Researcher: The target is a bacterial DUF6891 domain-containing protein, and the binder is a minibinder of 67 residues.
Target sequence: MNEVNKYILDAIKVHVWGGFDTSEDIQEMIADLLEEGADEEMLRESVSIEFKKKREAEKSWPQVTDLDRLDGVFQALNANGILCLHNAGYTMSDGHEDSNEALSAYPQGEFYGYCFYHGQDLERAVSGGGLMLAYDHVNGDVPEKIEVAETIQQALEKAGFTVEWDGTTNQRINIPKFDWKHRASSI
Starting binder sequence: DDDDYDDFDDYDDDDFDDLLQSATSSSNLWRLKRRFKRLARQGLLTPDQRRHFVYKIFRHKRKYYFL

A model of the two together, with the target as the first chain:
Amino acid sequence: MNEVNKYILDAIKVHVWGGFDTSEDIQEMIADLLEEGADEEMLRESVSIEFKKKREAEKSWPQVTDLDRLDGVFQALNANGILCLHNAGYTMSDGHEDSNEALSAYPQGEFYGYCFYHGQDLERAVSGGGLMLAYDHVNGDVPEKIEVAETIQQALEKAGFTVEWDGTTNQRINIPKFDWKHRASSI
Amino acid sequence: DDDDYDDFDDYDDDDFDDLLQSATSSSNLWRLKRRFKRLARQGLLTPDQRRHFVYKIFRHKRKYYFL
């Protein structure tokens, strides 16, 4: 398999198993990625094949997944003034931009902090590498950012997650044992 | 360096950065896709930069932050 087909096929798999995208969304992504050397027919046919694999795997998944537990944590944090975003952008800078855009939809002062993982974090989690969470304070300095991270860590631990974090703003919060299983999308 | 696992997005060059910054408006999406494909055809984008652009454009259309 040539390099072009491999990287497009890898993107298809991430988007199928990530659970945020429909078959139509992924077909549009394929159209955007096509270039000379791409086997368009094979790539487009792979979408339904991969969704079929995922639907079969879903039959054996726990009724309550790690992602369901994480979403419960996110909902609790949202209610406590920390805006939490799933799949915000692709990189750290994208995630901050997306978080600030989302914050603008709320009255000033409703949220004092925010939390997100982004698309590269999603790729890592889908591949079994754990889930990394970014955090920040809307206006604060280092002590305020640490308070946000401490609140997130405590909420995750209450939900039963193992959490790794060194207590500094130089490190994101890591959930090293995170089983990414997301049922949200269908063909 | 301690939680910089996602620093795989360190693909900053001027053409690519300009492309990502202009990806915030739906009215520009057609032109951005054309410019992206032109850069890719010229061999000026790595596979990771291509994924980053597609993710940025895809996210512009669909923002599902809450489950």
How does the starting design sit?

Modeller: It has a long, acid-rich front loop, three helices and a short tail, but its placement on the target is not predicted with confidence, so no starting contacts can be trusted. Structures and outcomes here are all computed, not measured: likely, but unverified.

Researcher: The first change is K33R, on the binder's helix 2. Without a trusted pose, Lys33 has no known partners. Does the binder no longer bind the target as well with Arg33?

Modeller: False; it is predicted to bind far better, and K33R becomes the best design so far. The pose is now confident, with Arg33 lying against the target's Asp32 and forming salt bridges with Glu28 and Asp32. Arginine's broad, charged group probably suits this acidic pair.

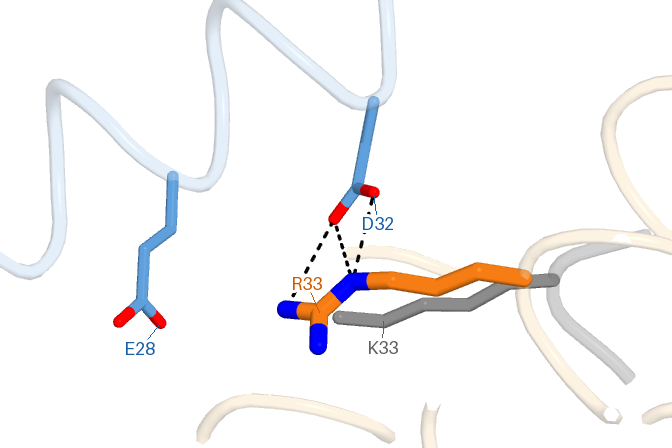
K33R, with the old side chain in gray, the new one in orange and the target's Glu28 and Asp32 in blue. Dashes in these pictures mark polar contacts in a single prediction; some don't hold up in repeat predictions, and the text doesn't count them.

Researcher: The next variant combines D4S, K37Y, R50Y and Y55V. Asp4, in the front loop, has no steady contact. Lys37, on helix 2, lies on the target's Asp32 and hydrogen-bonds to the backbone of Ala31, Asp32 and Leu34. On helix 3, Arg50 hydrogen-bonds to the backbone of Leu33, rests on that residue and pairs with Glu35, while Tyr55 covers His15, Tyr90 and Gly119. Would these changes favor binding?

Modeller: False; they are predicted to disfavor it strongly, and K33R stays the best design so far. The variant has no reliable pose, so no new contacts can be read. Two positive charges and an aromatic ring go at once, which may contribute, but no single change can be blamed.

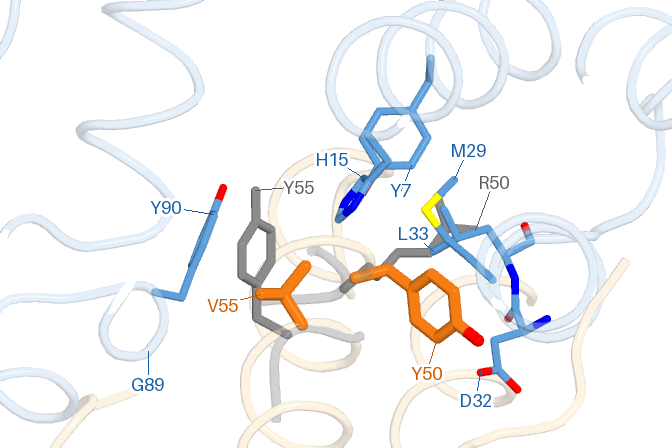
Y55V and R50Y, laid onto the earlier design's pose, near the target's Tyr7, His15, Leu33 and Tyr90.

Researcher: Now K37R alone. Lys37 has the backbone hydrogen bonds and the Asp32 contact just described. Does arginine impair recognition of the target?

Modeller: True; recognition is predicted to be plainly worse, so Lys37 stays. Arg37 rests on Ala31 and Asp32 and gains a salt bridge with Asp32, but the hydrogen bonds to the target's backbone disappear. Arg50 also leaves Leu33, and Tyr64 leaves Phe20. Positive charge alone seems not to be enough here.

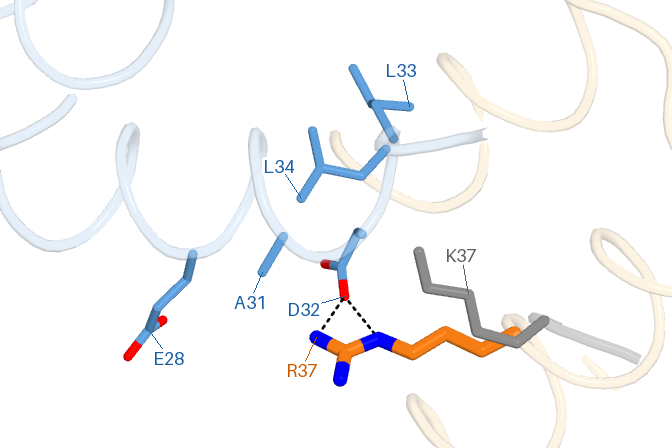
K37R beside the target's Glu28, Ala31, Asp32, Leu33 and Leu34.

Researcher: R59M and Y64F come together. Arg59, on helix 3, lies along the target's Asp98 and pairs with Asp98 and Glu101; Tyr64, in the tail, sits against Phe20. Does the binder now bind less well than the best design so far?

Modeller: True; the prediction is far weaker binding, and neither change is kept. The pose is lost, so the new side chains have no dependable contacts. Methionine cannot replace arginine's salt bridges, a possible factor, but the two changes are not separated.

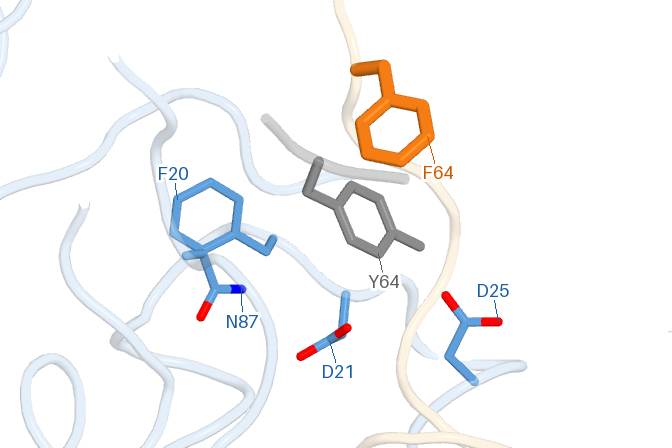
Y64F, laid onto the earlier design's pose, near the target's Phe20, Asp21, Asp25 and Asn87.

Researcher: The next variant carries D7E, D9R, F58Y and F66M. Asp7 and Asp9, in the front loop, have no steady contacts. Phe58, on helix 3, covers the target's His15, Asp21 and Asp25, and Phe66, in the tail, rests on Leu83. Is binding favored?

Modeller: False; it is predicted to be strongly disfavored, and K33R remains the best design so far. Again no trustworthy pose forms. Tyr58 adds a polar group and Met66 loses a ring, but the contacts cannot show which of the four changes matters.

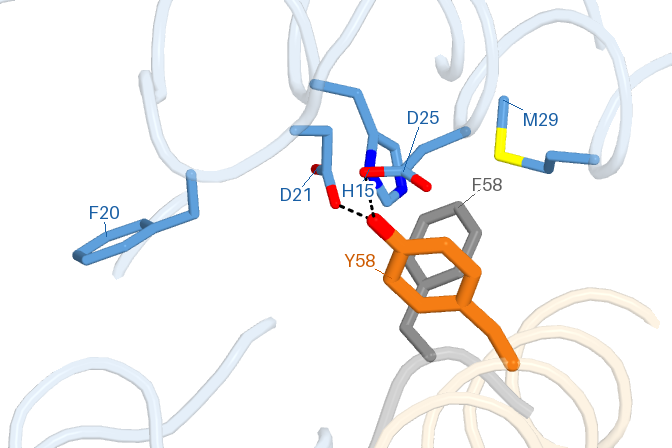
F58Y beside the target's His15, Phe20, Asp21, Asp25 and Met29.

Researcher: K37L returns to helix 2, where Lys37 hydrogen-bonds to the backbone of Ala31, Asp32 and Leu34. Would leucine impair recognition?

Modeller: True; recognition is predicted to be badly impaired, and Lys37 is retained. No confident placement survives. Leucine's side chain can neither hydrogen-bond nor carry charge, which probably explains much of the loss.

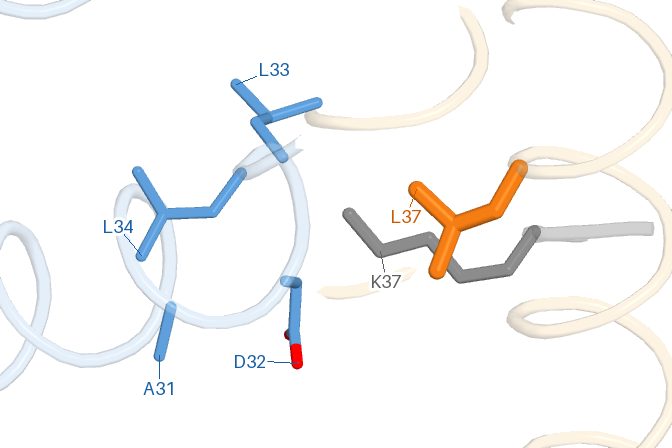
K37L beside the target's Ala31, Asp32, Leu33 and Leu34.

Researcher: D7Q is a single change in the front loop, where Asp7 has no steady contact. Does the binder no longer bind as well?

Modeller: False; it is predicted to bind about equally well, so the best design so far is unchanged. Gln7 has no steady contact either. Losing one negative charge seems to matter little at a position that hardly meets the target.

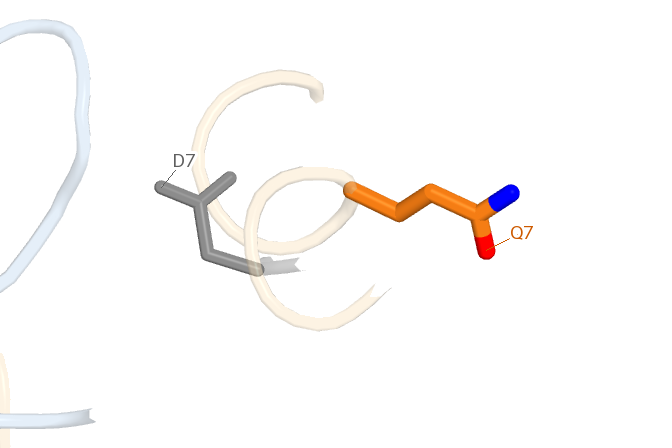
D7Q, with the old binder laid onto the new pose and no target residue close enough to be drawn.

Researcher: D48E and Y55W are both on helix 3. Asp48 only grazes the target's Tyr90, while Tyr55 covers His15, Tyr90 and Gly119. Do they favor binding?

Modeller: True; binding is predicted to be better, and this pair joins K33R in the best design so far. Glu48 still only grazes Tyr90. Trp55 keeps the old contacts and adds Asn87 and Leu122. Its larger aromatic surface is the likelier source of the gain, though the changes came together.

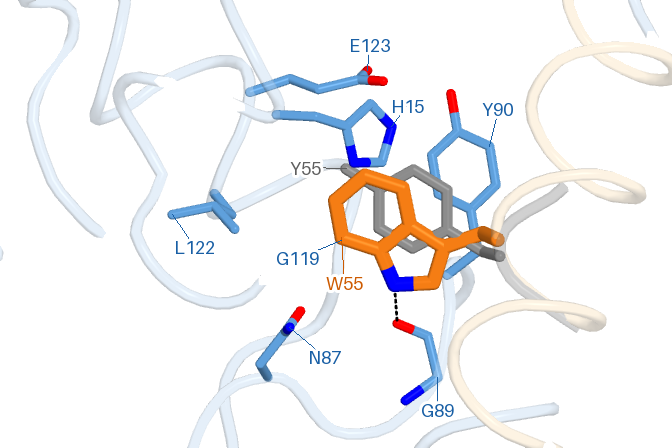
Y55W beside the target's His15, Asn87, Tyr90, Gly119 and Leu122.

Researcher: Next come F8H, K37Y, F66L and L67W. Phe8's backbone hydrogen-bonds to the target's Gln120, and Lys37 holds the backbone of Ala31, Asp32 and Leu34. In the tail, Phe66 rests on Leu83, and the binder's Leu67 touches the target's Phe20, Leu67, Asp71 and His86. Is recognition impaired?

Modeller: True; it is predicted to be far worse, and all four changes are dropped. No reliable pose remains. Losing Lys37 probably contributes, since both single changes there also hurt, but the other three cannot be judged separately.

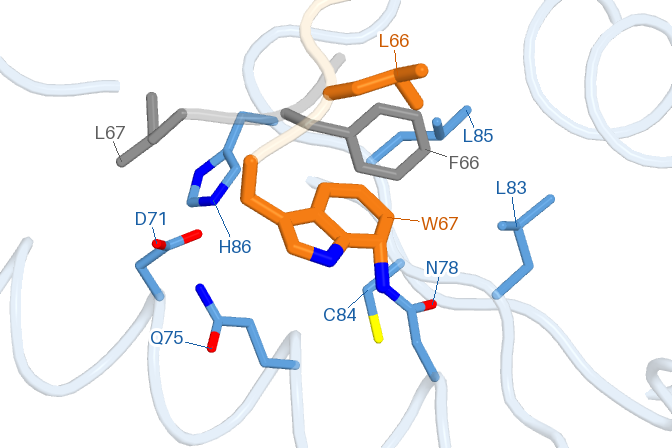
L67W and F66L near the target's Asp71, Leu83 and His86.

Researcher: W55N tests the tryptophan alone. Trp55 covers the target's His15, Asn87, Tyr90, Gly119 and Leu122. Does asparagine make the binder bind less well?

Modeller: True; predicted binding is far weaker, and Trp55 stays. The confident pose is gone. Asparagine is small and polar, so it probably cannot replace the broad aromatic surface.

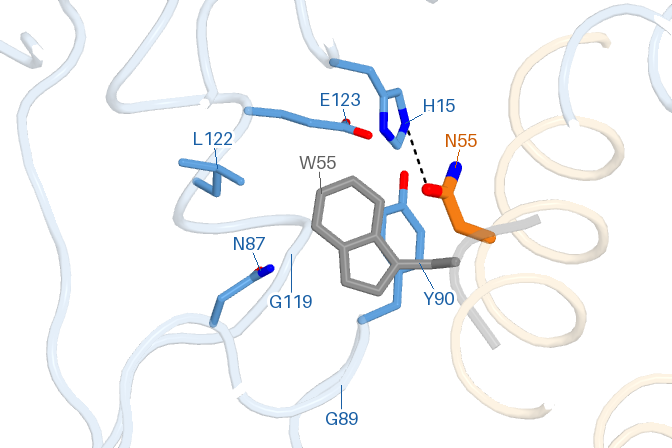
W55N beside the target's His15, Asn87, Tyr90, Gly119 and Leu122.

Researcher: Y5L is in the front loop, where Tyr5 makes only a marginal contact with the target's Arg172. Would it favor binding?

Modeller: False; it is predicted to disfavor binding strongly, so Tyr5 is kept. Leu5 has no steady contact. Elsewhere, Phe36 and Phe53 gain Leu33, and Val54 gains His15. The front loop loses Asp7's contact with Met92, Phe8's backbone hydrogen bond to Gln120 and Asp9's hydrogen bond to Thr91. These modest shifts do not fully explain so large a drop.

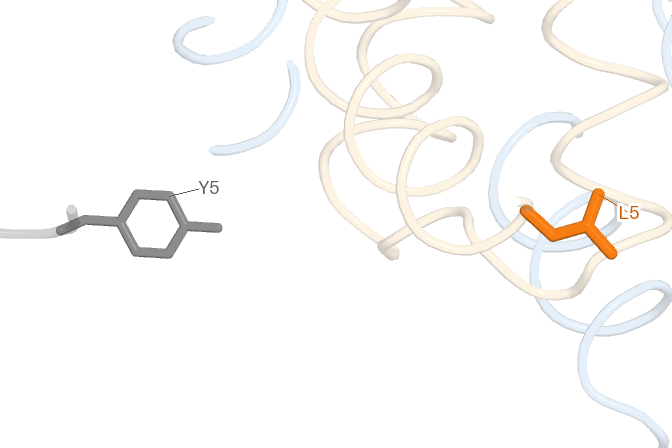
Y5L, with the old binder laid onto the new pose and no target residue close enough to be drawn.

Researcher: Y11R and E48Y come next. Tyr11, on helix 1, just reaches the target's Thr91, and Glu48, on helix 3, just reaches Tyr90. Do they impair recognition?

Modeller: True; recognition is predicted to be far worse, and neither change is kept. The binder shifts on the target. Arg11 has no steady contact, and Tyr48 lightly meets Tyr90, Thr91 and Gln120. Arg59 gains salt bridges with Asp94 and Glu97, but the same three front-loop contacts vanish as with Y5L. The contacts do not show which change is responsible.

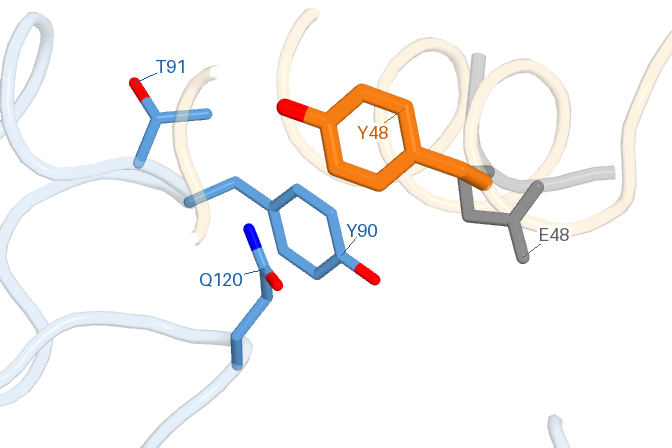
E48Y beside the target's Tyr90, Thr91 and Gln120.

Researcher: H52R and F58L are on helix 3. His52 touches the target's Tyr90, Thr91 and Asp94, with a hydrogen bond to Asp94; Phe58 covers His15, Asp21, Asp25 and Met29. Does the binder bind less well with both?

Modeller: False; it is predicted to bind better, and both changes are carried forward. Arg52 stays on Tyr90 and Thr91 and forms a salt bridge with Asp94, while Leu58 keeps only Asp25. Glu48 now hydrogen-bonds to Gln120, and Trp55 also reaches Val14 and Glu123. Those three front-loop contacts are absent here too, so their loss need not be harmful. Arginine's charge beside Asp94 plausibly helps, but F58L is not tested alone.

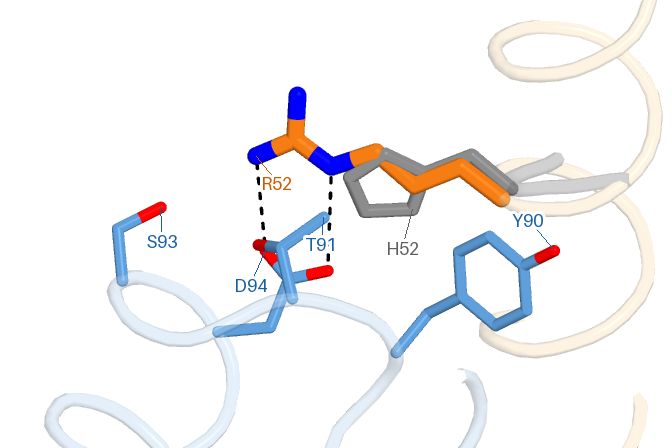
H52R beside the target's Tyr90, Thr91, Ser93 and Asp94.

Researcher: The next set is T24R, P47I, R51L and R59Q. Thr24, on helix 1, has no steady contact. On helix 3, Pro47 rests on the target's Tyr7 and hydrogen-bonds to it through its backbone. Arg51 touches Tyr7, Ala11 and Tyr90, hydrogen-bonds to His15 and pairs with Glu123. Arg59 now lies on Asn87 and hydrogen-bonds to its backbone. Is binding favored?

Modeller: True; it is predicted to be better, and all four changes enter the best design so far. Arg24 rests on Glu97 and pairs with Glu97, Asp98 and Glu101. Ile47 covers Glu3 and Tyr7, Leu51 keeps Tyr7 and Tyr90, and Gln59 grazes Gly89 and Asp98. Arg52 adds Ser93 and Lys56 pairs with Asp98, while Arg50 loses Tyr7 and the Leu33 backbone, and Trp55 loses Glu123. New charge pairing at Arg24 may help, but credit belongs to the set.

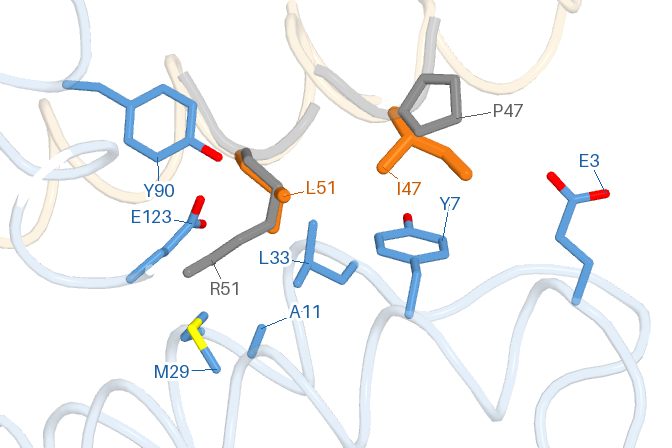
R51L and P47I near the target's Glu3, Tyr7, Ala11 and Tyr90.

Researcher: R33Y and R50D are paired. Arg33, on helix 2, bridges to the target's Glu28 and Asp32; Arg50, on helix 3, pairs with Glu35. Is recognition impaired?

Modeller: True; it is predicted to be far worse, and both arginines stay. No dependable pose remains. Tyr33 lacks the positive charge, and Asp50 would put a negative charge near Glu35. Both probably hurt, but their shares are unknown.

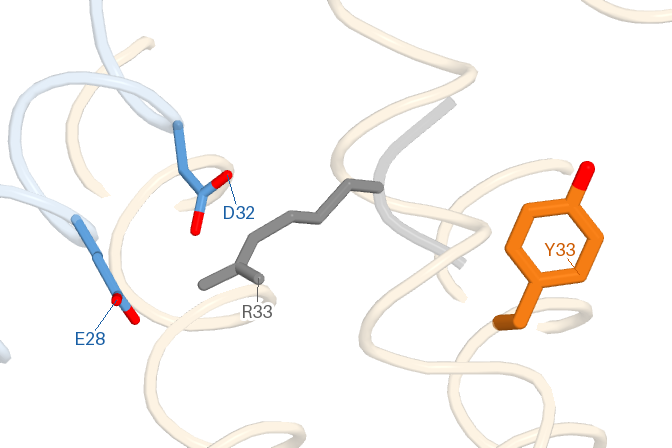
R33Y, laid onto the earlier design's pose, beside the target's Glu28 and Asp32.

Researcher: Which design is best overall?

Modeller: The one with T24R, P47I, R51L and R59Q added to the earlier gains. It is predicted to bind far better than the start, with a confident interface.
Final binder sequence: DDDDYDDFDDYDDDDFDDLLQSARSSSNLWRLRRRFKRLARQGLLTIEQRLRFVWKILQHKRKYYFL

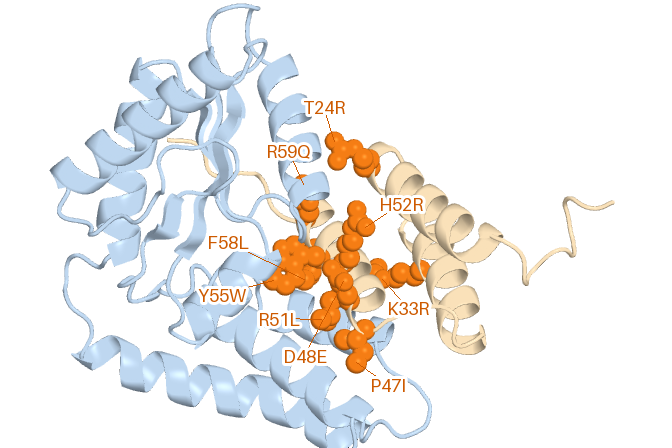
The whole final complex, with the target in pale blue, the binder in pale orange and the side chains that differ from the start as orange spheres.

Researcher: So what does this target want from a binder?

Modeller: The predictions favor positive side chains facing its acidic helices. Arg33 has the clearest support, from a single change; it meets Glu28 and Asp32. Arg24, facing Glu97, Asp98 and Glu101, and Arg52, facing Asp94, arrive in successful combinations. Arg50 pairs with Glu35, and both variants that replace it fail, though always alongside other changes.

Position 37 wants lysine specifically, for its hydrogen bonds to the backbone of Ala31, Asp32 and Leu34. Arginine and leucine each lose alone, and tyrosine appears only in losing combinations.

Position 55 wants a large aromatic, best as tryptophan, between His15, Asn87, Tyr90, Gly119 and Leu122. Nearby, Ile47 and Leu51 give a greasy surface against Tyr7, and Leu58 is tolerated near His15 and Asp25, all with support only from combinations. In the tail, Phe66 on Leu83 and Leu67 on Asp71 and His86 look worth keeping, though their replacements were never isolated.

Researcher: And what should be avoided?

Modeller: Avoid removing positive charge at 33 or 50, placing acid opposite Glu35, or putting a small polar residue at 55. Do not judge a position by contacts alone: Asp7 tolerates glutamine, yet Tyr5, with hardly any contact, is predicted to matter greatly for reasons the contacts leave open.